# Exploring side-chain changes in a minibinder for IMP cyclohydrolase

The target is IMP cyclohydrolase from Methanocaldococcus jannaschii.

Target sequence: MYIGRFLVVGKTKEGKPFAAYRVSSRSFPNREAKKMDDNTVAIIPKDLNEMFKNPYITYNCIKVIDKTIVVSNGTHTDFIAEKLHFGKRDALAYVLAVMDYEKDDYKTPRIAAILDENECYMGYVAHDDIRVKKVELKDGKGYYLGVYNACKIDENQIIDIKGETAEEIADYILNYEEFEHPVACAVAVIDKDGIKIATKGK

Starting binder sequence: NPVMLADFFEQQIALLKLWEADASPKQKKYIKKAIKAAKKMLKLVLDFIAAGDTDEKKLYARLVPYYIEMLENQQKAQKASAEERAEQ

Here is the predicted structure of the unmutated complex.
């Protein structure tokens, strides 16, 4: 099944909250997830001239602010992070409504999530729908939100999660066979001694 | 696609201005520099479209340094916010 760029929010079997982001792409496979610092993961093309063919392929996908993780499929990651003082629901709602869907040929949705150790919110904006919702995470499970055929917040959009560390979860999600055309993955896990980030590429 | 780039940079400028309105004095100096770089990129793209130019590779090469400048100043603005929180 091809769901495009997607995020996963969930908990490890030991109950550690996490967010993951996977680039799945037919058109722009030569991208990587790069840890820019301890709090930031970017999706970047290997050739910077590729970004200007489509400006929606280069962005931060994960930002960590204090103890909060922001994950998204676009430049709205940065602006959500700057609005966290609104609260998680309102930061998502404000930025998604203002930025709207990507103005590309496919009207690609913007997807996002915000979580800390206590709460998780998911949100999206598509050409025909916008939603923000608090979600209750379950041990060993992940809720996914993808831009193609999976742009909804739905109890049935759930997968089993394997791994306890950011590295293990990144490897698992990158290689999750049901979703096609993997390119790169980034994961942030809330552990007792801080938020840990890992990336994997194909 | 130059039209898509113009739309993208127009949105980036609008969002940077919304951030600037909410920003501390330390952040504002970096956000202003990011806006200036984004406006230079928008002008380059609009001039390319208006001229009926077709050499997209040349356009993209001209955008790279301003795109880096915009991103670097956004990161500096974010770092200034983190420094202010650490001081409290």
């Amino acid at each position: 099944m091809y769901i495009g760029r997607f995020l996963v929010v969930g908990k490890t079997k030991e109950g550690k909250p996490f967010a993951a982001y996977r680039v799945s792409s037919r058109s722009f496979p030569n991208r990587e997830a790069k840890k820019m610092d301890d709090n930031t993961v970017a999706i970047i093309p290997k050739d910077l001239n590729e970004m200007f063919k489509n400006p929606y392929i280069t962005y931060n996908c994960i930002k960590v602010i204090d103890k909060t993780i922001v994950v998204s499929n676009g430049t709205h990651t940065d602006f959500i992070a700057e609005k966290l003082h609104f609260g998680k629901r309102d930061a998502l709602a404000y930025v998604l409504a203002v930025m709207d869907y990507e103005k590309d040929d496919y009207k690609t949705p913007r997807i996002a999530a915000i979580l800390d150790e206590n709460e998780c919110y998911m949100g999206y904006v598509a050409h025909d729908d916008i939603r923000v919702k608090k979600v209750e995470l379950k041990d060993g499970k992940g809720y996914y939100l993808g831009v193609y055929n999976a742009c909804k917040i739905d109890e049935n959009q759930i997968i089993d999660i394997k791994g306890e560390t950011a590295e293990e979860i990144a490897d698992y999600i990158l290689n999750y066979e049901e979703f096609e055309h993997p390119v790169a993955c980034a994961v942030a896990v809330i552990d007792k001694d801080g938020i840990k980030i890992a990336t994997k590429g194909k | 696609n130059p039209v898509m780039l113009a739309d993208f940079f127009e949105q980036q400028i609008a969002l940077l201005k919304l951030w600037e309105a909410d920003a501390s004095p330390k952040q504002k100096k970096y956000i202003k520099k990011a806006i200036k770089a984004a406006k230079k990129m928008l002008k380059l793209v609009l001039d390319f479209i208006a001229a009926g130019d077709t050499d997209e590779k040349k356009l993209y090469a001209r955008l790279v340094p301003y795109y880096i400048e915009m991103l670097e100043n956004q990161q500096k603005a974010q770092k200034a916010s983190a420094e202010e929180r650490a001081e409290q």

All structures and binding effects described here are computed, and none has been checked by experiment.

## 1. M4K+A61H

Predicted binding after M4K+A61H is far worse than that of the starting design, which remains the template, the best design so far. Met4, on the binder's first helix, rests against target Pro55, Tyr56 and Asp104, while Ala61, on its third helix, has no steady partner. The candidate cannot be placed reliably on the target. A charged lysine may suit the proline and tyrosine rings poorly, but neither change is tested alone.

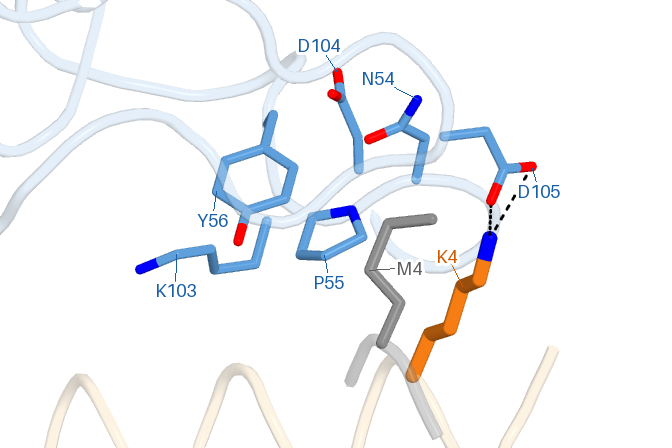
M4K is shown with the old side chain in gray, the new one in orange and target residues, including Pro55, Tyr56 and Asp104, in blue. Dashes in these pictures mark polar contacts in a single prediction; the text goes by what most predictions agree on, which may be fewer bonds.

## 2. N1E+Q11W

The N1E+Q11W candidate is assessed next, and its modeled binding is far weaker than the template's. Binder Asn1 only grazes the target, but Gln11 hydrogen-bonds to target Arg110 and the backbone of Met99. Tryptophan is bulkier and lacks glutamine's ability to both donate and accept hydrogen bonds. That is a plausible cause, although the model offers no dependable arrangement to inspect.

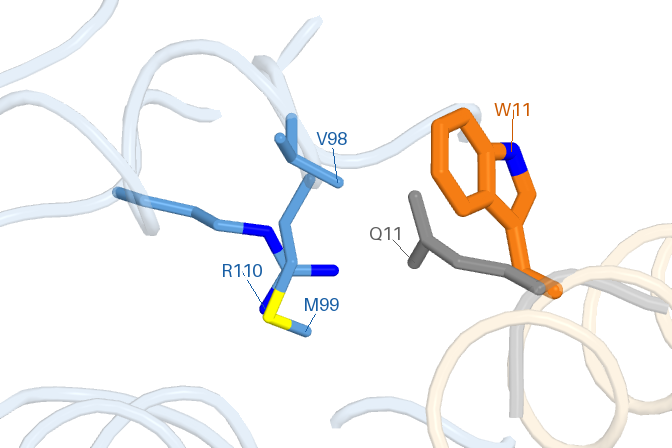
Q11W is shown with target Val98, Met99 and Arg110.

## 3. L15W+Y67Q

The L15W+Y67Q candidate's predicted grip is looser than before, so the template stays. Binder Leu15 lies against target Phe79 and Met99; tryptophan keeps Phe79 and reaches Lys83, Tyr94, Val95 and Val98. Meanwhile, binder Gln11 loses its hold on target Met99, and replacing Tyr67 gives up target Met51 while keeping Phe52. Either change could be responsible, and a wider reach does not ensure a better fit.

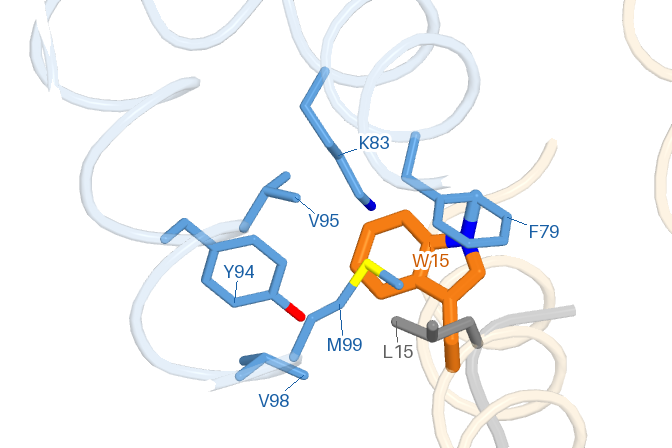
L15W is shown among target Phe79, Lys83, Tyr94, Val95, Val98 and Met99.

## 4. D22M+L63F

After D22M+L63F, computed binding is far worse than the template's. Binder Asp22 forms a salt bridge with target Lys83 and a hydrogen bond with His85, while binder Leu63 meets target Phe52. Methionine removes the charge, and phenylalanine may crowd its neighbor. With no trustworthy placement for this candidate, both explanations remain inferences.

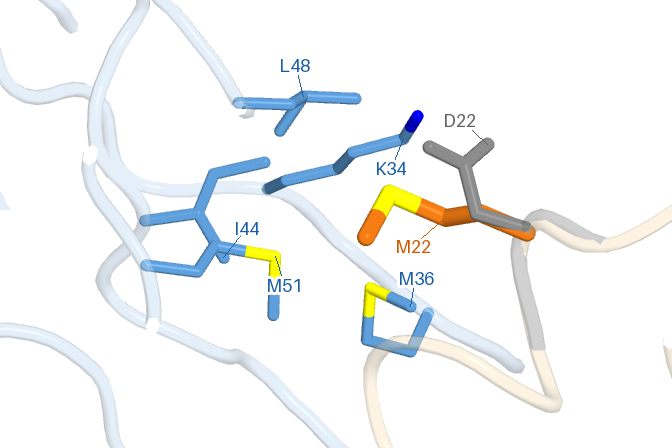
D22M is shown near target Lys34, Met36, Ile44, Leu48 and Met51, with the old binder laid onto the new pose.

## 5. Q12L

Here Q12L is assessed alone, and binding is predicted to be weaker than the template's. Binder Gln12 skims target Thr75 and Phe79, whereas leucine settles against Phe79. Elsewhere, binder Gln11 and Val64 lose their packing with target Met99 and Phe52, respectively, and binder Asp22 approaches the similarly charged target Glu82. These shifts may outweigh the local gain, and the change is set aside.

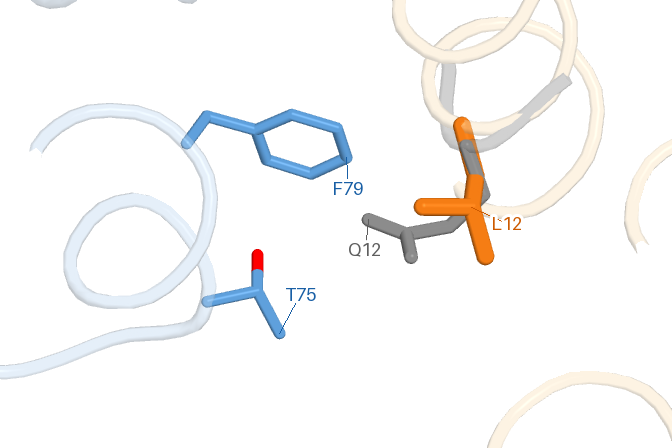
Q12L is shown beside target Thr75 and Phe79.

## 6. M4K+L18V

The M4K+L18V candidate's modeled grip is far looser than the template's, and its position on the target is uncertain. Binder Leu18 only brushes target Lys83, Tyr94 and Val98, so shortening it seems to sacrifice little. Suspicion again falls on placing lysine beside target Pro55 and Tyr56, since candidate 1 shares that change and this outcome.

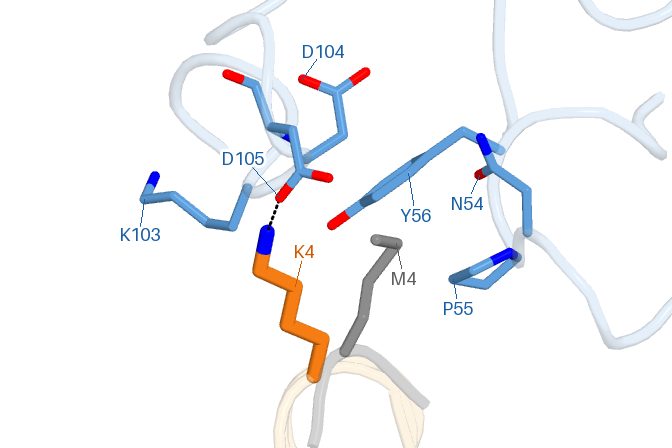
M4K is shown with target residues including Pro55, Tyr56, Lys103 and Asp104.

## 7. Y60Q+Q75H

Expected binding after Y60Q+Q75H is worse than the template's. On the binder's third helix, Tyr60 covers target Phe52 and Lys53, while glutamine retains only Phe52. Binder position 75 goes from no steady contact to a faint one with target Asp37. Binder Leu5 also leaves target Phe52, and Arg85 loses its salt bridge to target Asp66. The lost aromatic surface may matter, although its effect is not isolated.

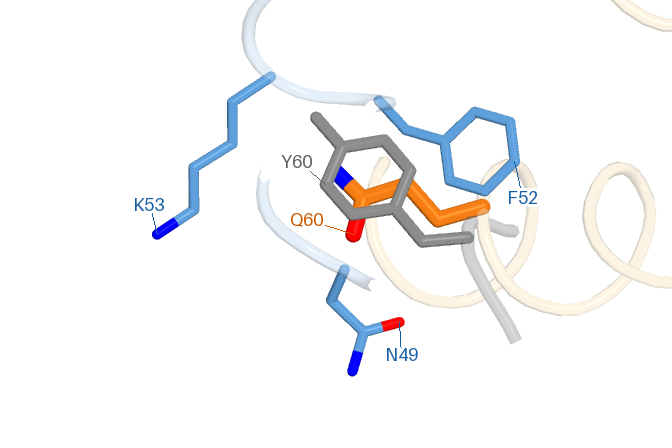
Y60Q is shown with target Asn49, Phe52 and Lys53.

## 8. Q11W+W19D

For the Q11W+W19D candidate, computed binding is far weaker than the template's, and no convincing complex emerges. The polar side chain of binder Gln11 is replaced again. Binder Trp19, which leans on and hydrogen-bonds to target Glu82, becomes an aspartate that could repel that residue. Both changes are plausible liabilities, and the starting design is still the template.

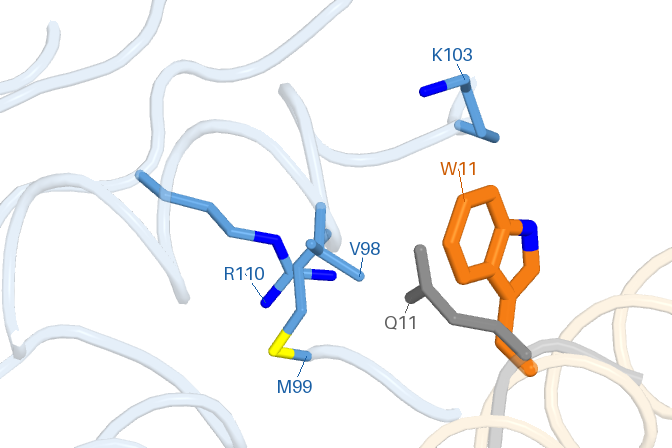
Q11W is shown near target Val98, Met99, Lys103 and Arg110.

## 9. L18F

The L18F candidate's predicted grip is far tighter than before, making it the new template. Where binder Leu18 hardly reaches the target, phenylalanine nestles among target Lys83, Phe86, Tyr94 and Val98, and its backbone hydrogen-bonds to Lys83. Binder Gln11 gains a hydrogen bond to the backbone of target Tyr101, although the salt bridge from binder Arg85 disappears.

Because this change comes alone, it earns the credit. The likely reason is that a broad, nonpolar ring fills a largely hydrophobic patch that leucine leaves open.

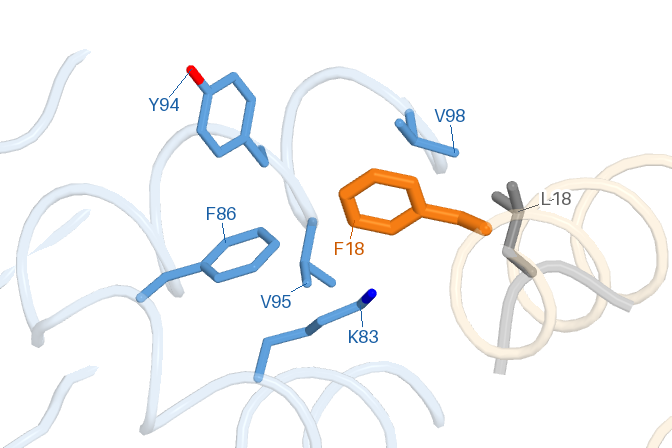
L18F is shown among target Lys83, Phe86, Tyr94, Val95 and Val98.

## 10. Q12L+Q74F

Modeled binding after Q12L+Q74F is slightly better than the template's, and both changes carry forward. Binder position 12 trades a hydrogen bond to target Thr75 for packing against Phe79. Position 74, previously just within reach of that ring, now lies against both it and target Asp78. The two nonpolar side chains may work together around target Phe79. Q12L alone fares worse in candidate 5, but the template also differs, so Q74F cannot take sole credit.

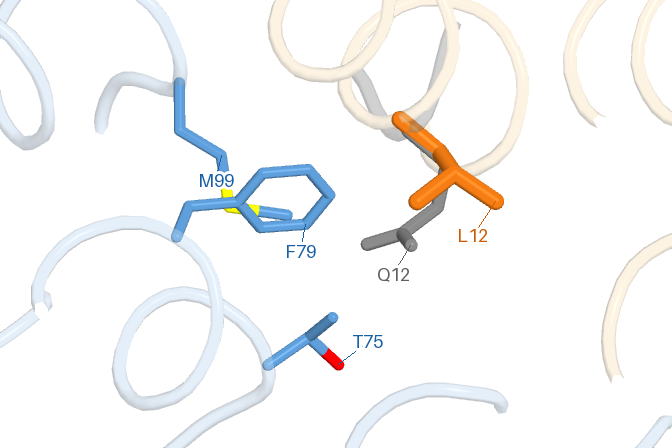
Q12L is shown with target Thr75, Phe79 and Met99.

## 11. L16F+F74Q

The candidate assessed here is L16F+F74Q, and its predicted binding is on par with the template's, so neither change is kept. Binder position 16 touches target Phe79 with either side chain. Restoring binder Gln74 exchanges packing against target Asp78 and Phe79 for a hydrogen bond to Asp78. Either both changes matter little, or their effects offset each other.

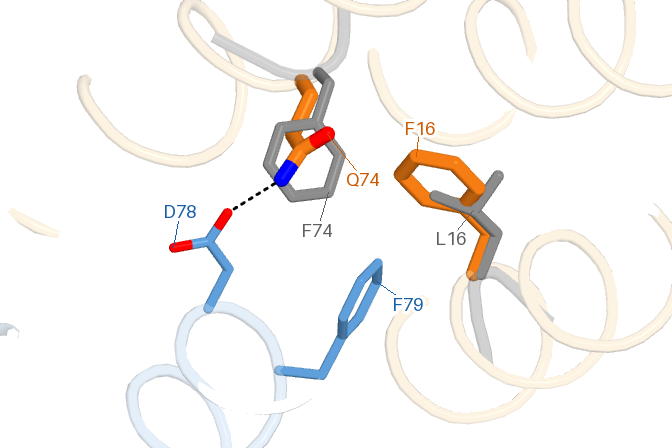
F74Q and L16F are shown beside target Asp78 and Phe79.

## 12. M4V

The M4V candidate's computed grip is about as tight as before, and the template keeps methionine. Valine loses contact with target Asn54 but preserves Pro55, Tyr56 and Asp104. Taken with the lysine candidates, this suggests that nonpolar character matters more than length at binder position 4.

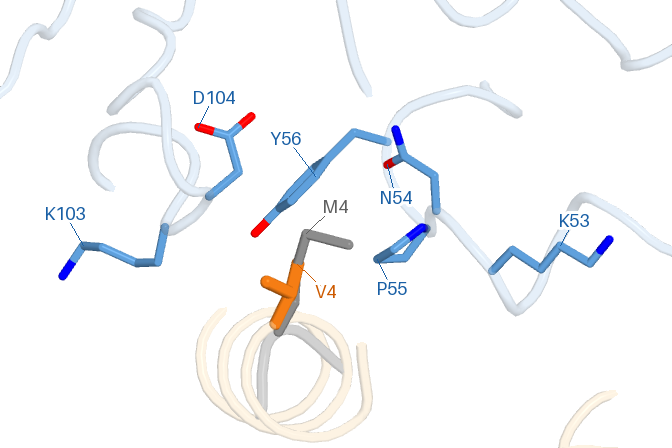
M4V is shown with target residues including Asn54, Pro55, Tyr56 and Asp104.

## 13. F8Y+L15G

Binding after F8Y+L15G is predicted to be better than the template's, and both changes are adopted. Binder Tyr8 keeps phenylalanine's contacts with target Pro55 and Tyr56 and adds Thr75. Binder Gly15 retains only glancing contact where leucine meets target Phe79, Val95, Val98 and Met99. Nearby, binder Gln11 gains a hydrogen bond to target Tyr56, and Phe18 reaches target Val95.

Glycine usually destabilizes a helix and here removes packing, so the contacts do not fully explain the gain. It may let its neighbors settle closer, or tyrosine may compensate for its cost.

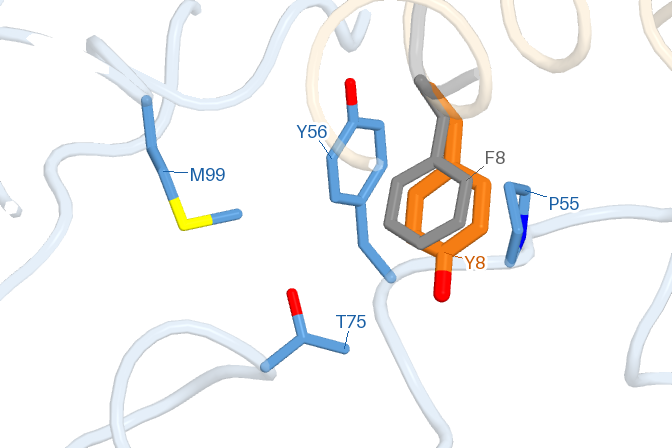
F8Y is shown with target Pro55, Tyr56, Thr75 and Met99.

## 14. D7Y+R85E

With D7Y+R85E under assessment, expected binding is weaker than the template's, and neither change is kept. Binder position 7 rests against target Lys103 either way, but tyrosine removes a complementary negative charge. Binder Arg85 touches target Ile65, whereas glutamate finds no steady partner, and binder Ser81 loses its hydrogen bond to target Glu82. Any of these losses could contribute.

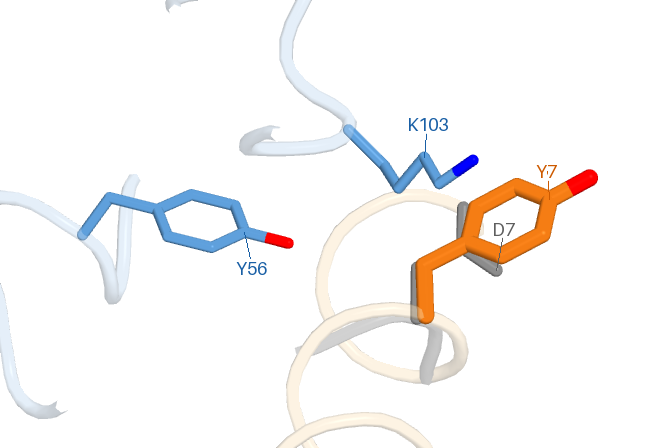
D7Y is shown beside target Tyr56 and Lys103.

## The final design

Candidate 13 ranks best overall, with far better predicted binding than the start and a confidently modeled interface. It carries F8Y+Q12L+L15G+L18F+Q74F.

Final binder sequence: NPVMLADYFEQLIAGLKFWEADASPKQKKYIKKAIKAAKKMLKLVLDFIAAGDTDEKKLYARLVPYYIEMLENFQKAQKASAEERAEQ

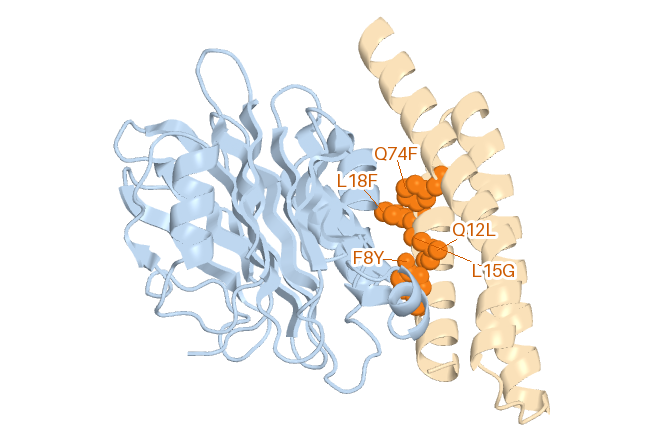
The final complex is shown with the target in pale blue, the binder in pale orange and side chains that differ from the start as orange spheres.

## What this target wants from a binder

The predictions most clearly favor phenylalanine at binder position 18, facing target Phe86, Tyr94, Val95 and Val98. Around target Pro55 and Tyr56, they favor a nonpolar residue at binder position 4 and an aromatic ring at 8. In the best model, binder Leu5, Tyr60, Leu63, Val64 and Tyr67 surround target Phe52, while binder Leu12, Leu16, Trp19 and Phe74 cover target Phe79. Binder position 15 can do without a side chain, at least alongside Tyr8.

The favored designs also keep polar partners: binder Gln11 for target Tyr56, Arg110 and nearby backbone, binder Asp22 for target Lys83 and His85, and binder Asp7 beside target Lys103.

On the binder, the predictions caution against lysine at 4, tryptophan at 11 or 15, an acid at 19 or 85, removing the charge at 7 or 22, and replacing the tyrosines at 60 or 67 with glutamine. Each warning comes from paired changes, so it marks a suspect rather than an established cause.